# Sequence changes across a nanobody interface with a plasmid stabilisation protein

## The starting pose

The target was a plasmid stabilisation system protein from Pasteurellaceae, and the binder was a nanobody of 125 residues.

Target sequence: MSAKNLFITPDADADVRAILADVQAYTGSALSILKLKNAFIEKFRLIAAFPHAGKQRNDNTREIFCRHYRIVYREFDDRVEILTVIHSRRKYPR

Starting nanobody sequence: QVQLQESGGGLVQPGGSLRLSCAASGFTGRPNNVGWFRQAPGKEREFVAASSQSSGSTNYADSVKGRFTISTDNAKNTVYLQMNSLNSGDTAVYYCAAAYTSPLGRYFSPAQFYWGQGTQVTVSS

Modelled complex:
Amino acid sequence: MSAKNLFITPDADADVRAILADVQAYTGSALSILKLKNAFIEKFRLIAAFPHAGKQRNDNTREIFCRHYRIVYREFDDRVEILTVIHSRRKYPR
Amino acid sequence: QVQLQESGGGLVQPGGSLRLSCAASGFTGRPNNVGWFRQAPGKEREFVAASSQSSGSTNYADSVKGRFTISTDNAKNTVYLQMNSLNSGDTAVYYCAAAYTSPLGRYFSPAQFYWGQGTQVTVSS
Repeated sequence: MSAKNLFITPDADADVRAILADVQAYTGSALSILKLKNAFIEKFRLIAAFPHAGKQRNDNTREIFCRHYRIVYREFDDRVEILTVIHSRRKYPR
Repeated sequence: QVQLQESGGGLVQPGGSLRLSCAASGFTGRPNNVGWFRQAPGKEREFVAASSQSSGSTNYADSVKGRFTISTDNAKNTVYLQMNSLNSGDTAVYYCAAAYTSPLGRYFSPAQFYWGQGTQVTVSS
């Protein structure tokens, strides 16, 4: 299985930024934000390396959890795209 | 130069346990991720387990959750897979894998992979 480029879509990037802003508002902690941001980056690295690590969904996407958040991604022939990041209790598709 | 060597495979009865080891050498640093894959005769190689080297977070295939545990010993450059409650569906050659990934903003370059040669696990009554 050949490794592929991974891209964080603009929607997923906006989702991560919104999540981090909410955590800042709740905790007021720069360290908490940094730890959560790093946790997302580590999961994106995992997906880039092992795209089959996520649970397969019925809609040709996969999901993987980072703390209380669900990362939804799709593997294409030539790339992997992170489609959205949402709280694990929220419905997808949104 | 980078080498991965699996060991610990063998013949085991259903319900039994095995611990696989993967010794790593020749790296210029720790890989971002390590993992285990398996391939049964006539089937595609499938994901089993992965661990992030920086956080220790883990991911498992649904078929092995609760039965298998991936772990690492960084002092020995060794990755382990503890396999419990084995059944015939776990019979396969097990491969260790290591991956390096370099993020560049919203872009992650293709991982550089290193694979072991495999160790046979056979579960039979």

In the starting pose, the nanobody gathered around the target's F50, which met N33 of CDR1, A50 of CDR2, the framework residues F37 and F47, and A99 and F113 of CDR3. CDR2 also reached the target's helix at E42 and K43. CDR3 ran beside a target strand, where the nanobody's R106 and F108 formed backbone hydrogen bonds with the target's I8 and L6, while Y107 and P110 lay against the target's N-terminal loop near N5. Both the structures and the verdicts on each substitution were computed by a model; nothing was measured at the bench.

## CDR1 and the CDR2 edge, facing F50 and E42

The first mutant combined G35S in CDR1 with S55D in CDR2. The pair was computed to be strongly unfavorable, and the parent sequence was retained. In the parent, G35 made only slight contact with the target's F50, while S55 hydrogen-bonded to the target's E42. The mutant could not be placed reliably on the target, so no new contacts could be read. An acidic side chain facing E42 might be expected to repel it, but the paired test could not show which substitution did the harm.

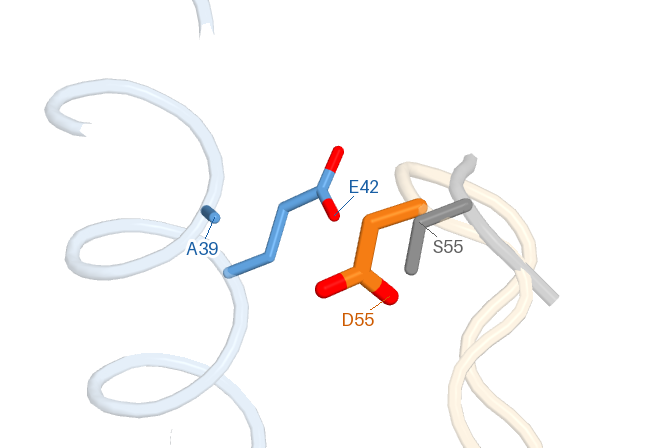
Close-up of S55D, laid onto the earlier design's pose, with the old side chain in gray, the new one in orange and target residues A39 and E42 in blue. The close-ups each come from a single predicted structure, whose polar contacts are dashed; the description keeps to bonds found in a majority of the models.

N33I, also in CDR1, was tested alone. Predicted affinity fell, and N33 was kept. The asparagine had packed against L46 and F50 of the target; the isoleucine touched both and added R45 and A49, while the neighbouring N32 gained a hydrogen bond to R45. On contacts alone this looked like an improvement, so they do not explain the loss.

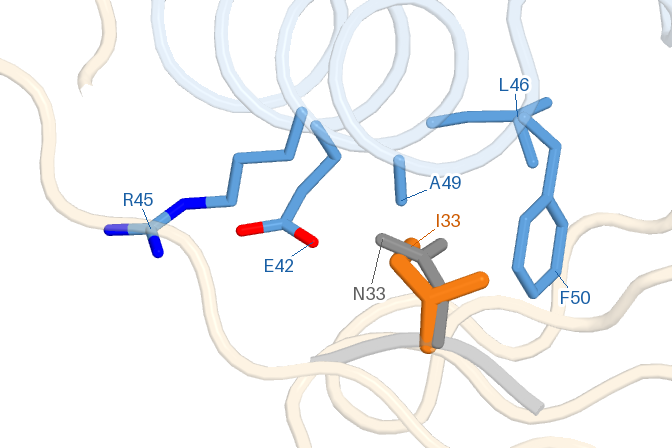
Close-up of N33I with target residues E42, R45, L46, A49 and F50.

G35Y then placed a large aromatic residue at position 35. This was computed to be strongly unfavorable, and the glycine stayed. The model lost its confident placement of the nanobody altogether. Since glycine has no side chain and had only grazed the target's F50, the likeliest reason is that the site had no room for tyrosine's bulk.

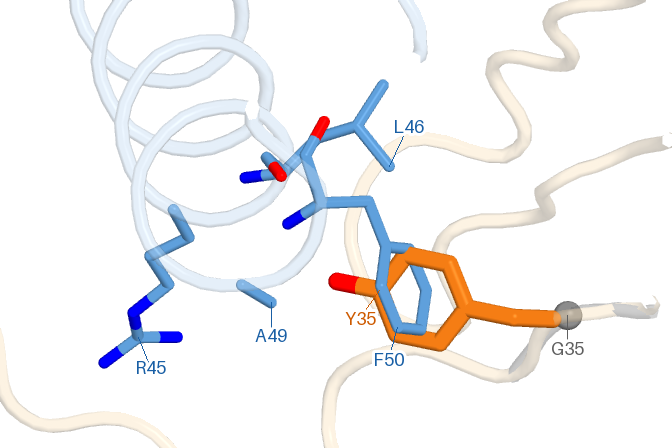
Close-up of G35Y, laid onto the earlier design's pose, with target residues R45, L46, A49 and F50.

## The far end of CDR3 and the CDR2 edge

P110G altered the part of CDR3 that lies over the target's N-terminal loop. The substitution was computed to be unfavorable and was not carried forward. P110 had packed against A3, K4 and N5 of the target. G110 kept only a hydrogen bond from its backbone to N5, although T101 elsewhere in CDR3 picked up contacts with the target's A48 and A49. The loss of proline's nonpolar surface probably outweighed these gains.

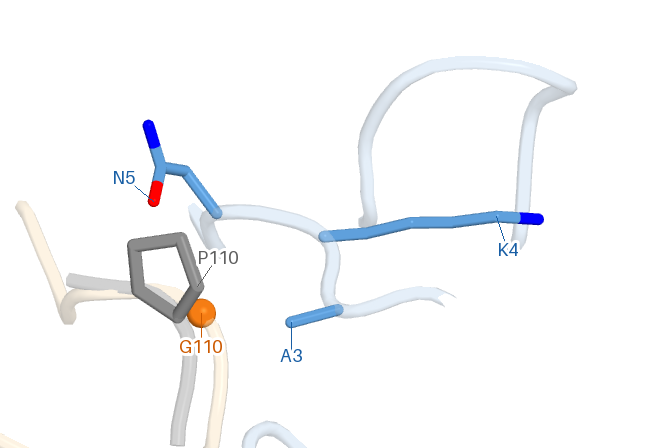
Close-up of P110G with target residues A3, K4 and N5.

The next mutant carried S55D by itself. Here predicted affinity rose, and D55 entered the parent sequence. The serine's hydrogen bond to the target's E42 disappeared, leaving D55 in only marginal contact with that residue, while N33 and A99 of the nanobody both gained packing on the target's A49. Nothing in these contacts clearly accounts for the benefit of an acid near another acid. The result did, however, shift suspicion for the first mutant's failure onto G35S, since both mutants were built on the same parent.

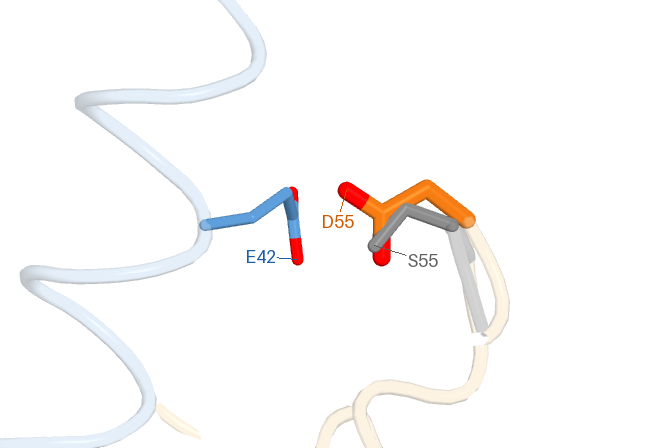
Close-up of S55D with target residue E42.

Three substitutions followed together: D55G in CDR2, with Y107R and F113L in CDR3. The combination was computed to be strongly unfavorable, and the parent sequence stood. Before the change, D55 lay at the margin of E42, Y107 packed on the target's F7, and F113 packed on its A3 and F50. No dependable pose was returned for the mutant, and the blame could not be divided among the three.

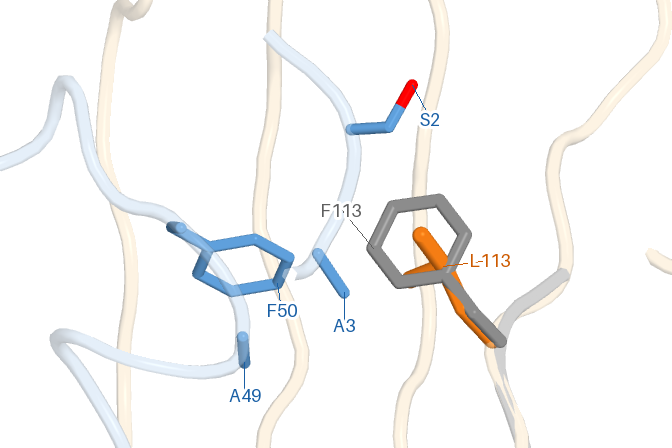
Close-up of F113L, laid onto the earlier design's pose, with target residues S2, A3, A49 and F50.

## Along CDR3, from I41 to the N-terminal loop

P103R, R106N and F113I changed three points along CDR3 at once. As a set they were computed to be favorable, and all three were carried forward. Residue 103 shifted its packing from the target's R45 to I41. R106 had used its side chain to bond to the backbone of I8 and had packed on D13; N106 kept the backbone pairing with I8 and made a hydrogen bond to D13 instead. I113 held the same contacts with A3 and F50 as the phenylalanine. Elsewhere, A99 gained contact with F50, but N33 and F47 lost theirs. With gains and losses so mixed, the contacts do not reveal which substitution helped.

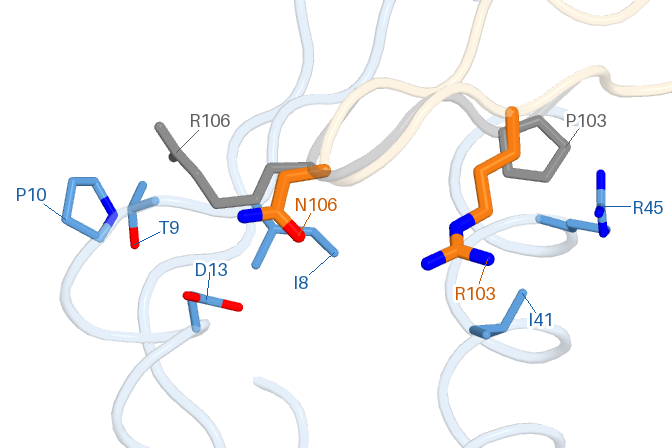
Close-up of R106N and P103R with target residues I8, T9, P10, D13, I41 and R45.

Y107L and P110W were then introduced as a pair beside the N-terminal loop. Predicted affinity fell sharply, and neither was kept. In the parent, Y107 hydrogen-bonded to the target's N5 and packed on N5 and F7, while P110 covered A3, K4 and N5. The mutant's position on the target could not be predicted with confidence. Leucine cannot replace tyrosine's side-chain hydrogen bond, which may have contributed, but the larger tryptophan may have done so too.

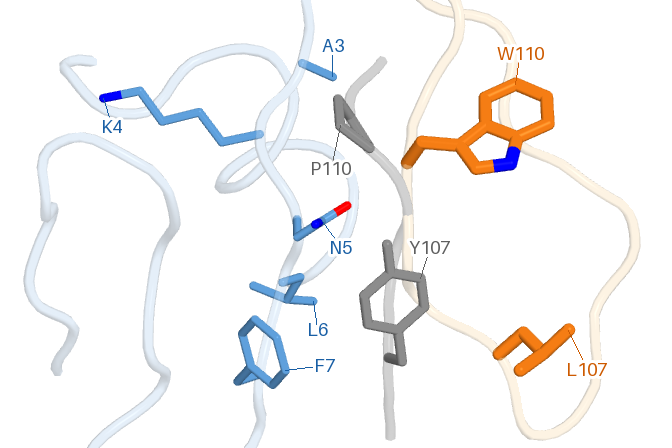
Close-up of P110W and Y107L with target residues A3, K4, N5, L6 and F7.

## Position 35 and the contacts with N5 and F7

G35L brought a nonpolar, non-aromatic side chain to the CDR1 glycine. It was computed to be strongly unfavorable, and G35 remained. As with G35Y, the model found no pose it could trust. Both substitutions are nonpolar or aromatic and might have been expected to suit the nearby F50 of the target, so their shared failure points again to a lack of space.

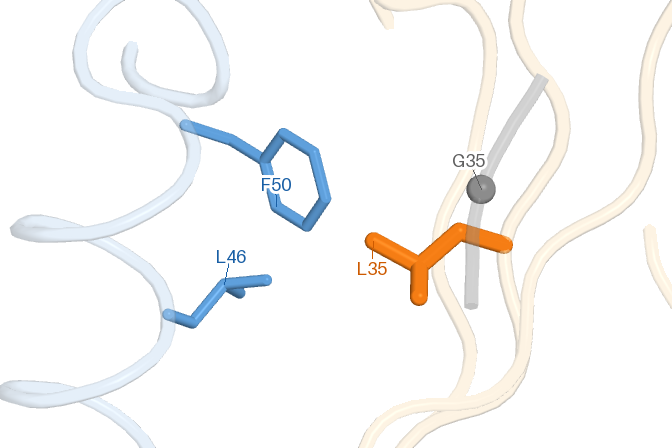
Close-up of G35L with target residues L46 and F50.

Y107R and P110V formed the next double mutant. The outcome was a large predicted loss, and the parent sequence was unchanged. The parent's Y107 contacts with N5 and F7 and its P110 contacts with A3, K4 and N5 were both at stake, and no reliable pose remained to show what replaced them. The pair alone could not separate the two effects.

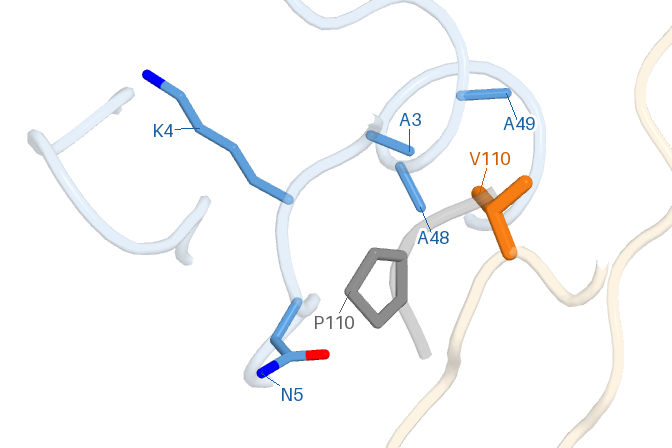
Close-up of P110V with target residues A3, K4, N5, A48 and A49.

Y107R was also tested on its own. It too was computed to be strongly unfavorable, and Y107 was retained. This time the contacts could be compared: R107 still packed on the target's F7 but lost both the hydrogen bond to N5 and the packing against it. Losing that joint polar and aromatic contact probably mattered. The arginine was therefore enough to account for the preceding double mutant's failure, leaving the effect of P110V unknown.

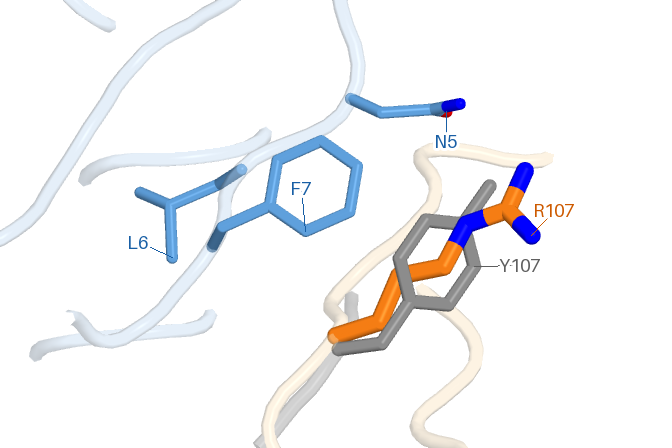
Close-up of Y107R with target residues N5, L6 and F7.

## CDR1 and CDR3 around R45 and L46

N33M and G35D changed two CDR1 positions together. Predicted affinity dropped steeply, and both residues reverted to the parent's. N33 had been packing on the target's L46, and G35 had barely met F50. The pose was lost. Given the earlier results at position 35, G35D is the likelier cause, since it added both bulk and charge beside a nonpolar residue, but N33M was never tested separately.

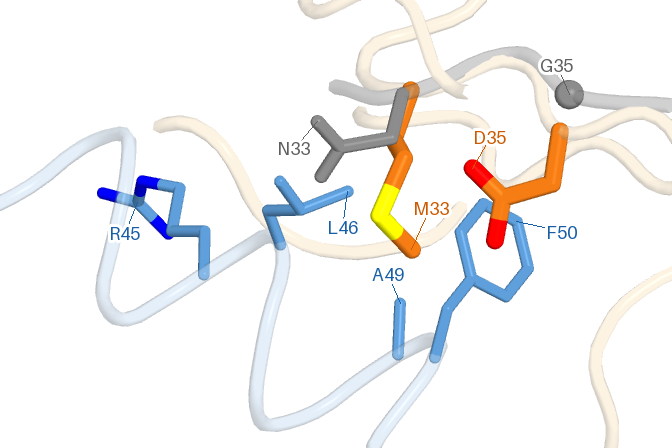
Close-up of N33M and G35D, laid onto the earlier design's pose, with target residues R45, L46, A49 and F50.

N32D in CDR1 was combined with F108Y and A111T in CDR3. The triple mutant was computed to be strongly unfavorable and was set aside. N32 had packed on the target's R45, A111 on A49, and F108 on L6, I8, I41, F44 and R45, alongside its backbone pairing with L6. The model gave no trustworthy placement. F108Y put a polar hydroxyl into a largely nonpolar setting, which is one possible reason, though the three effects were not separated.

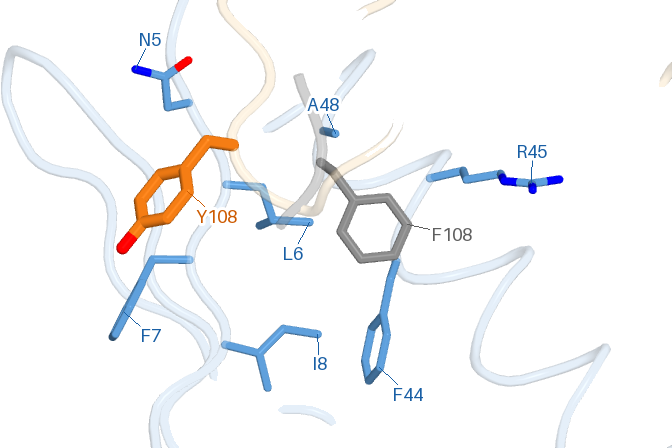
Close-up of F108Y with target residues N5, L6, F7, I8, F44, R45 and A48.

N33I returned, now paired with T101V in CDR3. This combination was computed to be favorable, and both substitutions joined the parent sequence. I33 packed on the target's R45, L46, A49 and F50, where N33 had touched only L46. V101 kept its backbone hydrogen bond to R45 and added packing on A49. There were costs: N59 lost its hydrogen bond to K43, A99 lost contact with F50, and D55 now sat close to the like-charged E42. The added nonpolar contact probably helped. Because N33I alone had been unfavorable in the starting design, its benefit may depend on V101 or on the other changes made since.

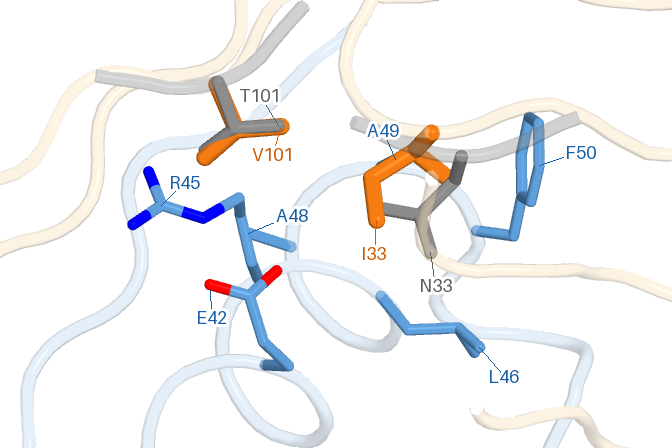
Close-up of N33I and T101V with target residues E42, R45, L46, A48, A49 and F50.

## CDR3 beside A3 and N5

P110M replaced the proline with a longer, flexible nonpolar residue. Predicted affinity was essentially unchanged, and P110 was kept. The proline had packed on the target's A3, K4 and A48; the methionine packed on A3 and A49, while I113 lost its contact with A3. One nonpolar surface had largely stood in for another, which may explain the neutral result.

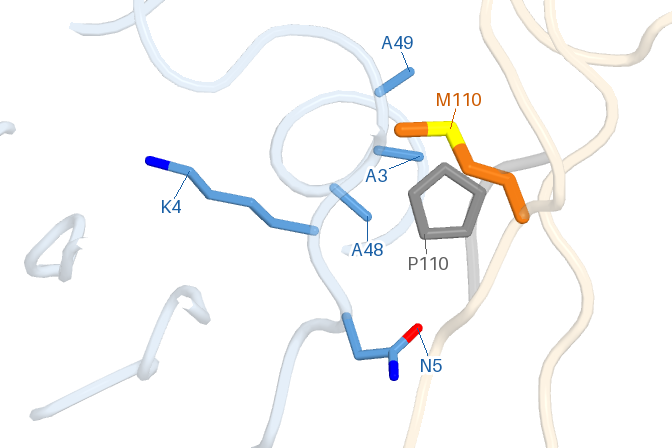
Close-up of P110M with target residues A3, K4, N5, A48 and A49.

S109T made a small change next door. It was computed to be neutral, and S109 stayed in the parent sequence. Both the serine and the threonine only skimmed the target's N5, so an extra methyl group at this margin had little to act on.

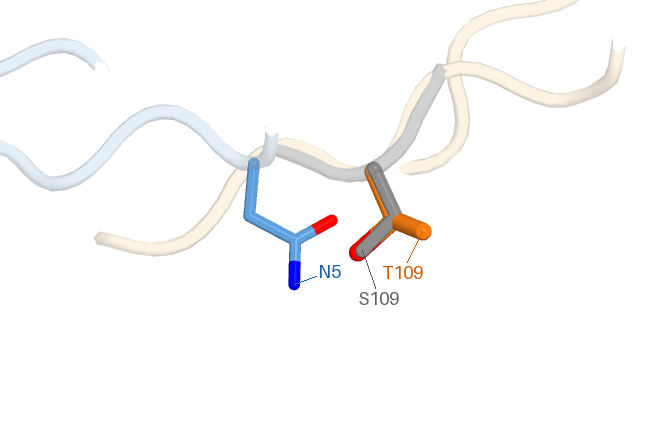
Close-up of S109T with target residue N5.

## The final design

The last parent sequence was the best overall. It carried N33I, S55D, T101V, P103R, R106N and F113I, and its predicted affinity was far above that of the starting design.

Final nanobody sequence: QVQLQESGGGLVQPGGSLRLSCAASGFTGRPNIVGWFRQAPGKEREFVAASSQSDGSTNYADSVKGRFTISTDNAKNTVYLQMNSLNSGDTAVYYCAAAYVSRLGNYFSPAQIYWGQGTQVTVSS

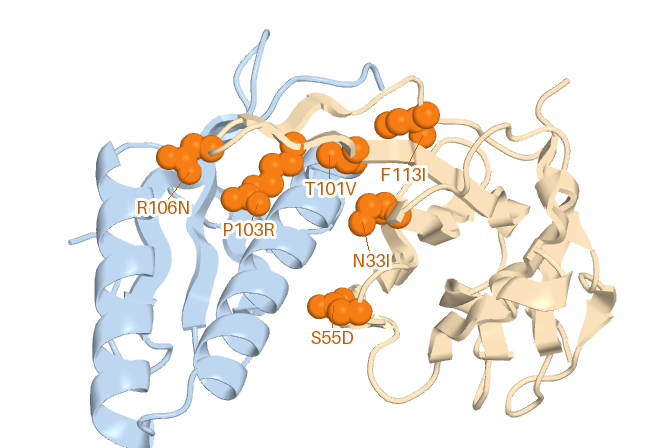
The whole final complex, with the target in pale blue, the nanobody in pale orange and the side chains that differ from the start shown as orange spheres.

## What this target wants from a binder

The predictions favored a nanobody that covered the target's L46, A49 and F50 with nonpolar side chains while CDR3 paired with the strand at L6 and I8. Isoleucine at 33 and valine at 101 served the first need together, although isoleucine alone had not helped the starting design. Position 35 was best left as glycine: every mutant that changed it failed badly, including tyrosine and leucine on their own.

Tyrosine was the preferred residue at 107, where it met both N5 and F7 of the target. Arginine alone was strongly unfavorable there, and leucine failed in company with P110W. Position 110 called for nonpolar cover over the N-terminal loop: proline and methionine were equivalent, while glycine was worse. Phenylalanine at 108 filled a mainly nonpolar site and is best kept, although tyrosine was tested there only alongside other changes.

Aspartate was favored over serine at 55 despite the nearby E42, for reasons the contacts do not supply. Arginine at 103, asparagine at 106 and isoleucine at 113 were favorable as a set, so their separate worth remains open.